The target is a UspA domain-containing protein from Acidobacteriota.

Target sequence: MAYRRIVAAVALQRYLDFTPIALRIRDLAALLARSCGASLTILSVDAPVELLPGVETTADKLERLCEPVRAAGAEVATVLREGRPSKVIAEVVAELGADLLVMGTHSKRGPIDVGLGSTASAIGRELAATVLLVRPGPAEQEAARELMIPRYPLVFPYG

Starting binder sequence: MKLTKDDKSYALWVAENAIGNRLIYLVKQLEKDGSEKAKKEKKETKELMKVLAVIFGKIEELIQQ

The two are predicted to dock like this:
Amino acid sequence: MAYRRIVAAVALQRYLDFTPIALRIRDLAALLARSCGASLTILSVDAPVELLPGVETTADKLERLCEPVRAAGAEVATVLREGRPSKVIAEVVAELGADLLVMGTHSKRGPIDVGLGSTASAIGRELAATVLLVRPGPAEQEAARELMIPRYPLVFPYG
Amino acid sequence: MKLTKDDKSYALWVAENAIGNRLIYLVKQLEKDGSEKAKKEKKETKELMKVLAVIFGKIEELIQQ
Repeated sequence: MAYRRIVAAVALQRYLDFTPIALRIRDLAALLARSCGASLTILSVDAPVELLPGVETTADKLERLCEPVRAAGAEVATVLREGRPSKVIAEVVAELGADLLVMGTHSKRGPIDVGLGSTASAIGRELAATVLLVRPGPAEQEAARELMIPRYPLVFPYG
Repeated sequence: MKLTKDDKSYALWVAENAIGNRLIYLVKQLEKDGSEKAKKEKKETKELMKVLAVIFGKIEELIQQ
């Protein structure tokens, strides 16, 4: 089965560097788009919070996220929305006619590990598209377990 | 009326973003100051961000149970 229209949903916090899972979602989605000859759209859903002066905007951070994809010679479109991730992601997937959604599912690693996140569960009930759920890699999971202070956003509704 | 897990996670996510944005703004102001006092306060602020991240993670765990 070949996908034609891939959407990757990536959470971008202005108060953190790029998280390892954000980079993994980008890289996996770009790999799949190249392999399938599919269009690639990277979507970020922003929280409805005040934008403060001197802090990088989510729009700028999203373009920085895509720079390596374009430098490698691939095309990537960006979509930035604000609101509830479960609703917005489903809306954008439907609007773009995507047949693959790539997103994160895991908010935390360790003794309180949870399975499918509430955003991914809500999305899965409403989409016809295939959903690929991305977890942190083993090295990132081990580093998080060694510290009580995580290196990822702890509330991680979609990636 | 009861809140869904998605409702609770969304509220927590919004709170995390609001607090994180405010704290990074403070860090950037302290960087511009550059004094030794500001450098110490910057380190303390970054440690606070780590503590809050742990707290938010525990709350999300409870939401998902």

All structures and effects described here are computed predictions, not measurements.

Round 1 puts aspartate in place of Asn21 and leucine in place of Arg22 in the binder's first helix. Asn21 only grazes the target's loops, while Arg22 lies against target Leu52. It seems from the prediction that this variant binds less strongly than the reference (the best design so far, here the starting one), so it is dropped. Asp21 gains a salt bridge to target Arg14, but Leu22 hardly reaches Leu52, and binder Asn17 loses target Val49. The lost packing may outweigh the new charge pair.

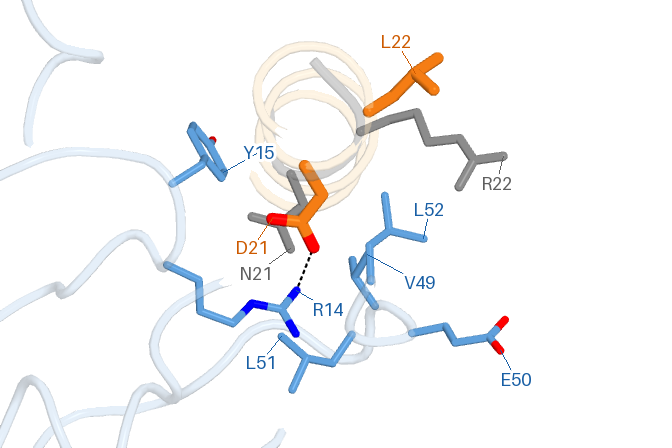
Aspartate for Asn21 and leucine for Arg22 near target Arg14, Val49 and Leu52, with old side chains gray, new ones orange and target residues blue. Only one of the repeated predictions is pictured each time, with dashes for its possible hydrogen bonds; the text counts only contacts that most of the models share.

Round 2 tries asparagine in place of Leu12 and arginine in place of Lys28, both in the first helix. Leu12 rests on target Val155, and Lys28 brushes target Gly54 and Val55. We'd expect weaker binding than the reference's, and the pair is discarded. Arg28 is as peripheral as the lysine, while Asn12 makes no lasting contact. Binder Asn21 picks up target Tyr15, but binder Ala18 leaves target Val49. Losing nonpolar contacts is a plausible cost.

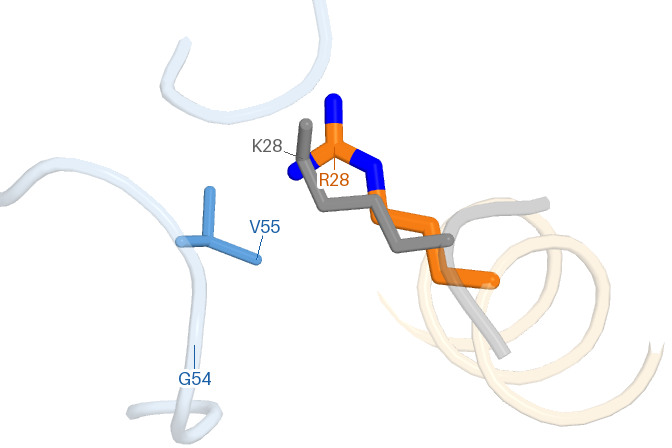
Arginine for Lys28 beside target Gly54 and Val55.

Round 3 has methionine in place of Ile24, which sits against target Tyr15 and Val55, and histidine in place of Gln64, which hydrogen-bonds to target Ser118 from the end of the second helix. The predicted effect on binding is neutral, and the reference stands. Met24 keeps both partners, as suits another flexible-enough hydrophobic residue of similar size. His64 lies against target Gly117 and Ser118 and makes a backbone hydrogen bond with target Arg109, perhaps an even trade.

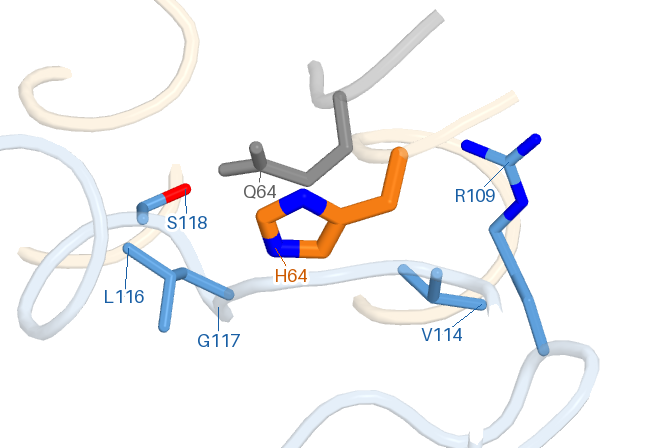
Histidine for Gln64 near target Arg109, Gly117 and Ser118.

Round 4 places alanine at Val14, which meets target Pro48 from the first helix, and glutamine at Val54, a second-helix residue with no steady partner on the target. This variant is predicted to bind much less strongly than the reference and is set aside. No reliable pose emerges, so contacts cannot explain the result. Trimming one valine and making another polar could disturb the interface or the binder's own packing.

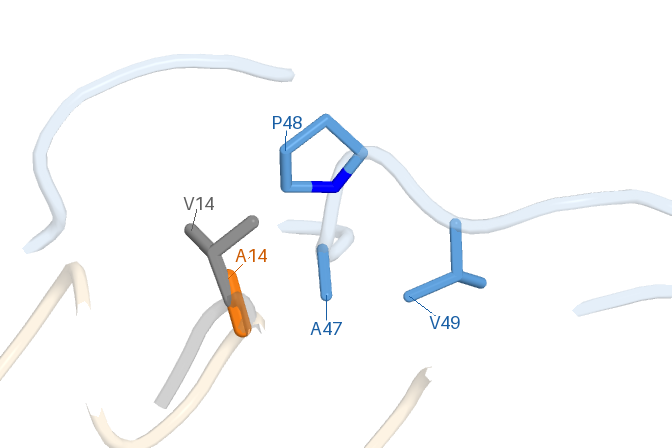
Alanine for Val14 with target Ala47, Pro48 and Val49.

Round 5 introduces phenylalanine in place of Trp13 and aspartate in place of Glu61. Trp13, in the first helix, spans target Asp46, Ala47, Pro85, Val155 and Pro157; Glu61, in the second, has no consistent contact. We'd expect much stronger binding, and this variant becomes the reference. The pose shifts: Phe13 gives up Val155 and Pro157 and adds target Val45, while Asp61 hydrogen-bonds to target Ser107. Binder Glu16 now forms a salt bridge with target Arg14 and binder Asn17 meets target Gln13, although the binder lets go of target Pro48. The smaller ring may let the helix settle toward the Gln13–Arg14 loop, but the two substitutions cannot be credited separately.

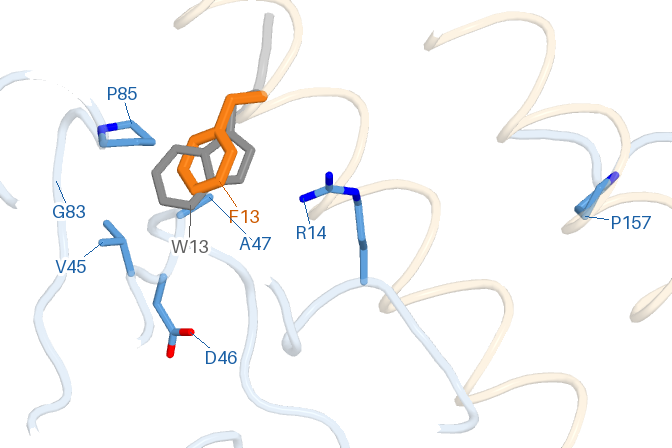
Phenylalanine for Trp13 among target Val45, Asp46, Ala47 and Pro85.

Round 6 puts tryptophan in place of Phe13, which contacts target Val45, Asp46, Ala47 and Pro85, and aspartate in place of Ile24, now against target Tyr15, Leu16 and Val55. The computed effect on binding is a large reduction, so neither is kept. The pose moves, Trp13 returns to target Val155 and Pro157, and binder Glu16 and Asn17 lose contacts with target Arg14. Asp24 only skims the hydrophobic patch, where a charge is probably unwelcome.

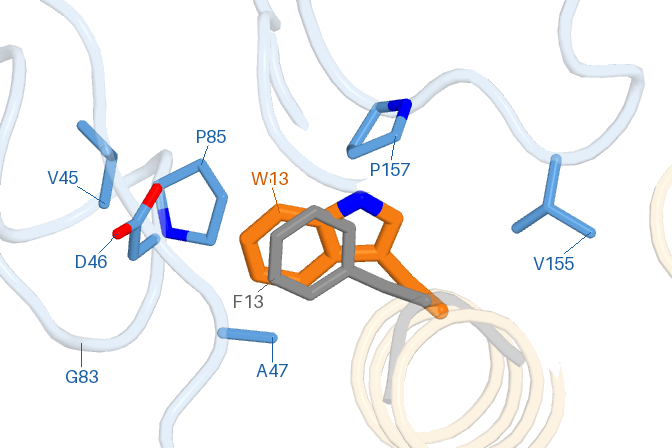
Tryptophan for Phe13 with target Val45, Pro85, Val155 and Pro157.

Round 7 tests aspartate in place of Ala53 and isoleucine in place of Leu62, both in the second helix and neither in steady contact with the target. The variant appears in the model to bind more strongly and takes over as the reference. Asp53 lies against target Tyr15 and hydrogen-bonds to it, and binder Val54 gains target Met148. Ile62 stays off the interface. A carboxylate is a good acceptor for a tyrosine hydroxyl, making Asp53 the likelier contributor, though it is not tested alone.

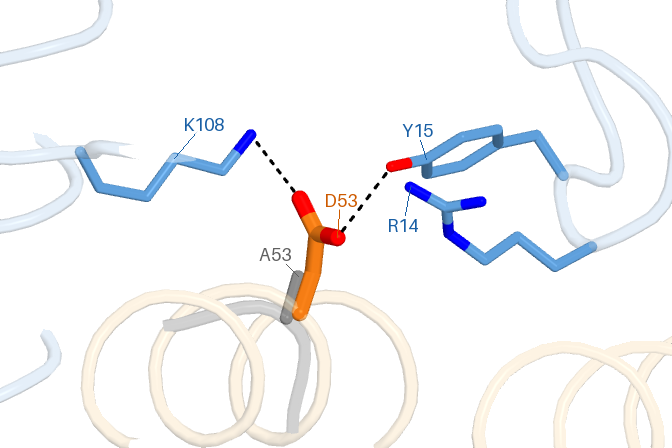
Aspartate for Ala53 near target Arg14 and Tyr15.

Round 8 uses tyrosine in place of both Ile24, on the target's Tyr15, Leu16 and Val55 patch, and Asp61, which rests against target Ser107. Binding is expected to be weaker than the reference's, and the variant is dropped. Tyr24 keeps the patch and reaches the target's Lys61, but binder Tyr61 finds no stable partner. Despite new contacts with target Arg14, binder Phe13 loses target Val45 and binder Asn21 loses target Val49 and Glu50. The added bulk may unseat the first helix.

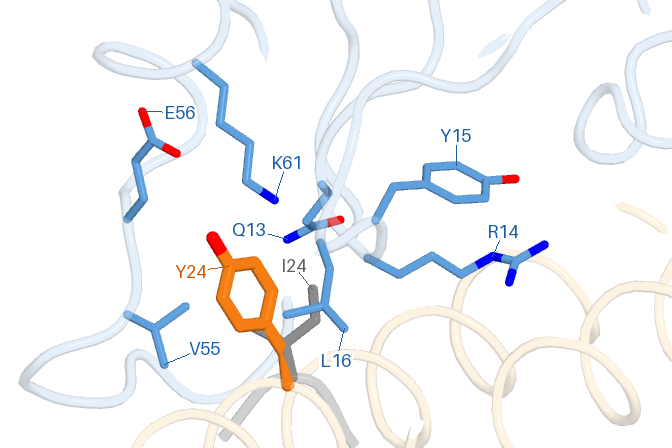
Tyrosine for Ile24 with target Tyr15, Leu16, Val55 and Lys61.

Round 9 brings glutamine in place of Asp6 and serine in place of Gln29, at opposite ends of the first helix. Asp6 has a salt bridge and a backbone hydrogen bond with target Arg84, plus a hydrogen bond to target Ser86; Gln29 just brushes target Pro53. The modelled effect on binding is neutral, leaving the reference unchanged. Gln6 retains only the backbone bond, Ser29 is out of contact, and binder Val54 leaves target Met148. Asp6's side-chain bonds may be worth little because water competes for them.

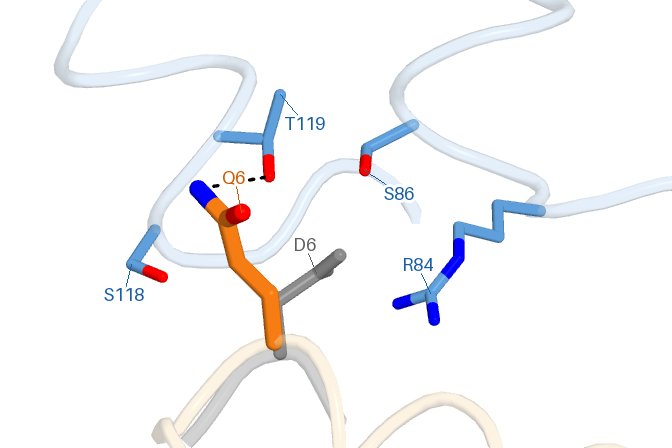
Glutamine for Asp6 beside target Arg84 and Ser86.

Round 10 sets phenylalanine in place of Met49 and threonine in place of Glu60 in the second helix. Met49 grazes target Arg14 and Leu16, and Glu60 grazes target His106. The prediction suggests that this variant binds less strongly than the reference, and it goes no further. Phe49 settles on Leu16, while Thr60 has no lasting contact. Binder Asp53 stops packing against target Tyr15 and pairs with Arg14, and binder Lys58 loses target Met148. With gains and losses mixed, the contacts offer no clear cause.

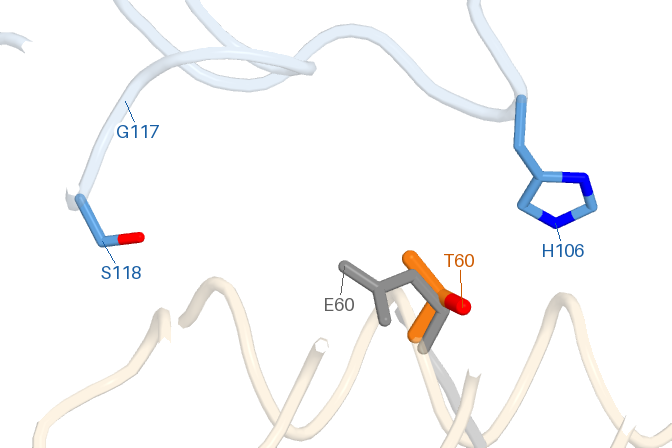
Threonine for Glu60 near target His106, Gly117 and Ser118.

Round 11 pairs glutamate in place of Ser9, a first-helix residue currently without a steady contact, with tryptophan in place of Phe13, which sits on target Val45, Asp46, Ala47 and Pro85. We'd expect far weaker binding, so the reference stays. Glu9 hydrogen-bonds to target Ser118, but the pose shifts and Trp13 misses Val45. The binder loses Glu16's salt bridge and Asn17's backbone bond to target Arg14. The resemblance to round 6 suggests that the larger ring draws the helix away from this loop.

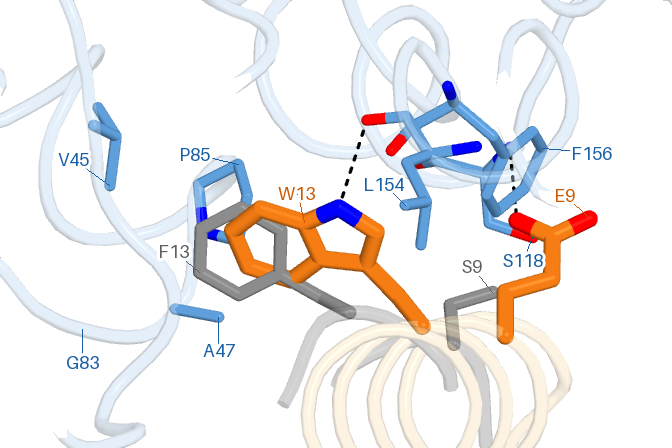
Tryptophan for Phe13 and glutamate for Ser9 with target Val45, Pro85 and Ser118.

Round 12 puts glutamine in place of Lys5 and glutamate in place of Asn17 in the first helix. Lys5 has no regular partner, whereas Asn17 nestles among target Gln13, Arg14 and Ala47 and hydrogen-bonds to Arg14's backbone. The predicted effect on binding is a large reduction, and both are discarded. In the altered pose, Gln5 barely reaches target Ser118, Glu17 keeps only Ala47, and binder Glu16 loses its salt bridge. A longer, charged side chain lacking the amide's hydrogen-bond donor probably fits poorly here.

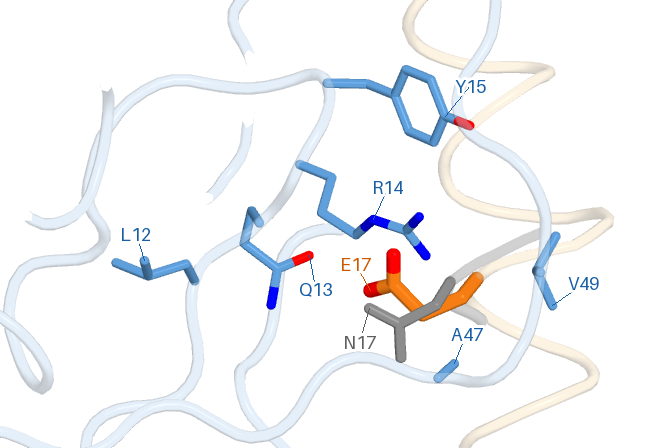
Glutamate for Asn17 near target Gln13, Arg14 and Ala47.

Round 13 tries methionine in place of Arg22, which now forms a salt bridge with target Glu50, and valine in place of Ile24, which covers target Tyr15, Leu16 and Val55. This variant is modelled as binding less strongly than the reference and is not kept. Met22 only brushes target Leu52, and the shorter Val24 misses Tyr15. Binder Asp53 trades its hydrogen bond to Tyr15 for a salt bridge with target Arg14, and binder Asn21 leaves target Val49 and Glu50. Loosening both loops likely explains the decline.

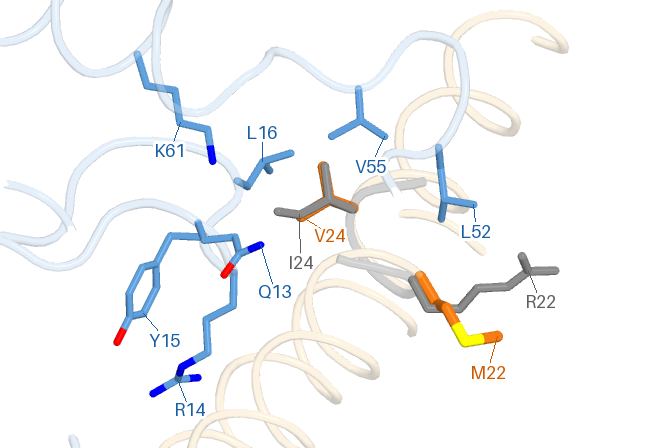
Valine for Ile24 and methionine for Arg22 with target Tyr15, Leu16, Leu52 and Val55.

Round 14 has proline in place of Arg22, the partner of target Glu50, and phenylalanine in place of Gly57, which lightly touches target His106 from the second helix. We'd expect binding to be much weaker than the reference's, and the pair is dropped. The binder moves, bringing Pro22 onto target Tyr15 and Phe57 onto target Arg109, while Phe13 loses target Val45 and Glu16 its salt bridge. Proline may distort the helix, and the ring may need room that glycine left free.

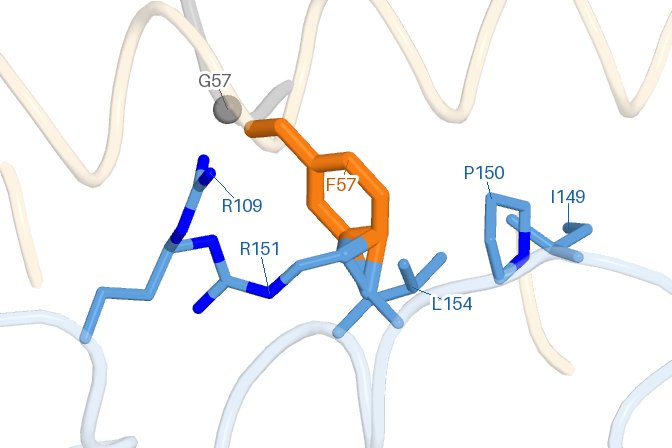
Phenylalanine for Gly57 near target Arg109, with the old binder laid onto the new pose.

Round 15 places asparagine at Val27, which leans on target Leu16 from the first helix, and arginine at Gln64, now only grazing target Ser118. The computed effect on binding is a large reduction, and the reference holds. Asn27 hardly meets Leu16, and Arg64 skims target Val114 and Pro157. The pose shifts, and binder Asn21 and Arg22 both lose target Glu50. A polar amide likely suits Leu16 poorly, though the arginine may also contribute.

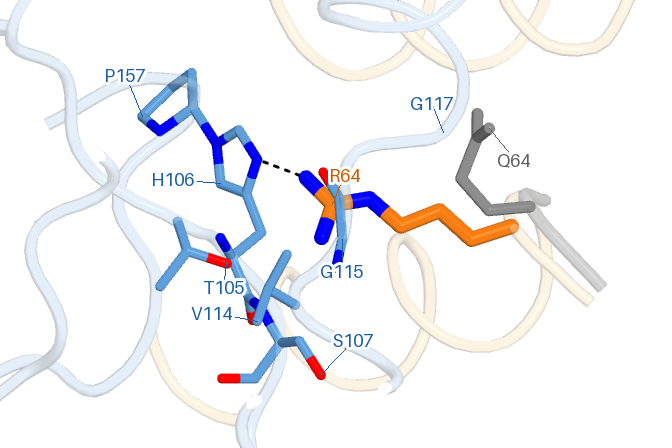
Arginine for Gln64 near target Val114 and Pro157.

Round 16 puts isoleucine in place of Asn17, which lies among target Gln13, Arg14 and Ala47 and bonds to Arg14's backbone, and valine in place of Asp53, the hydrogen-bond partner of target Tyr15. It seems from the prediction that this variant binds far less strongly than the reference, so it is set aside. Ile17 keeps its neighbours and adds target Val49 but loses the hydrogen bond, and Val53 has no stable contact. The pose shifts, with binder Phe13 and Asn21 losing partners. Extra hydrophobic contact apparently cannot replace these polar anchors.

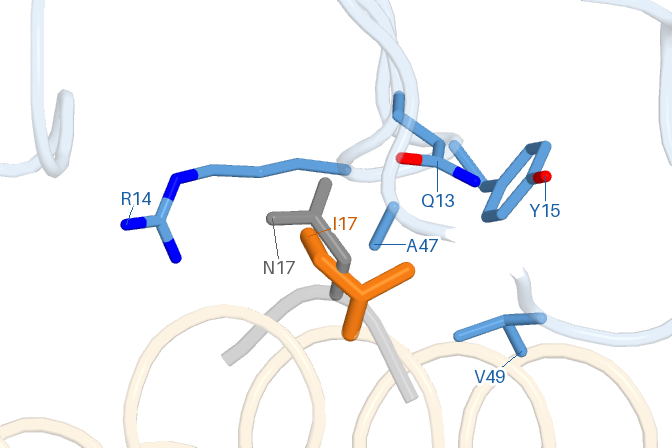
Isoleucine for Asn17 among target Gln13, Arg14, Ala47 and Val49.

The best design overall comes from round 7 and carries Phe13, Asp53, Asp61 and Ile62. It has a confidently modelled interface and is predicted to bind much more strongly than the starting design.

Final binder sequence: MKLTKDDKSYALFVAENAIGNRLIYLVKQLEKDGSEKAKKEKKETKELMKVLDVIFGKIEDIIQQ

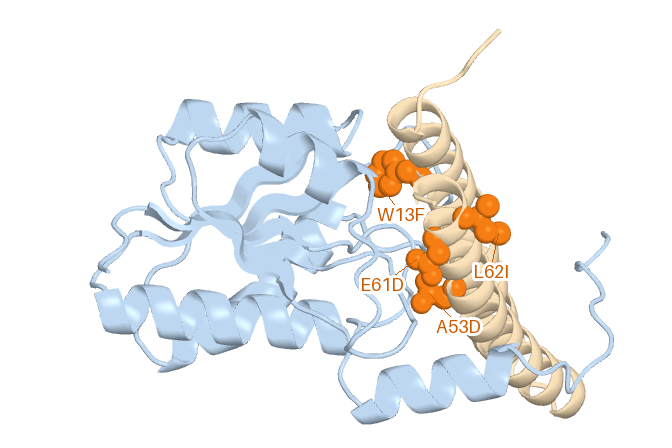
The final complex, with the target pale blue, the binder pale orange and the side chains that differ from the start as orange spheres.

The predictions favor a binder whose first helix grips the target's Gln13–Leu16 and Ala47–Val55 loops, though paired substitutions make each position's preference an inference. That means phenylalanine at 13 against target Val45 and Pro85, glutamate at 16 for target Arg14, a small amide at 17 for the Arg14 backbone, and Asn21 and Arg22 for target Glu50. Medium-sized hydrophobic residues suit 24 (isoleucine, or perhaps methionine) and 27 (valine), over target Tyr15, Leu16 and Val55. Binder Tyr10 and Tyr25, never varied, cover target Pro85 and Leu52 respectively. On the second helix, the predictions favor aspartate at 53 for target Tyr15 and at 61 for target Ser107, while the charge at position 6 of the first helix looks dispensable.

They disfavor tryptophan at 13, glutamate or isoleucine at 17, nonpolar replacements at 22, a charged, smaller or aromatic residue at 24, a polar one at 27, and bulky rings at 57 or 61. The binder's Val14 and Val54 are best left alone, and a new contact seldom appears to pay when it loosens the hold on the two loops.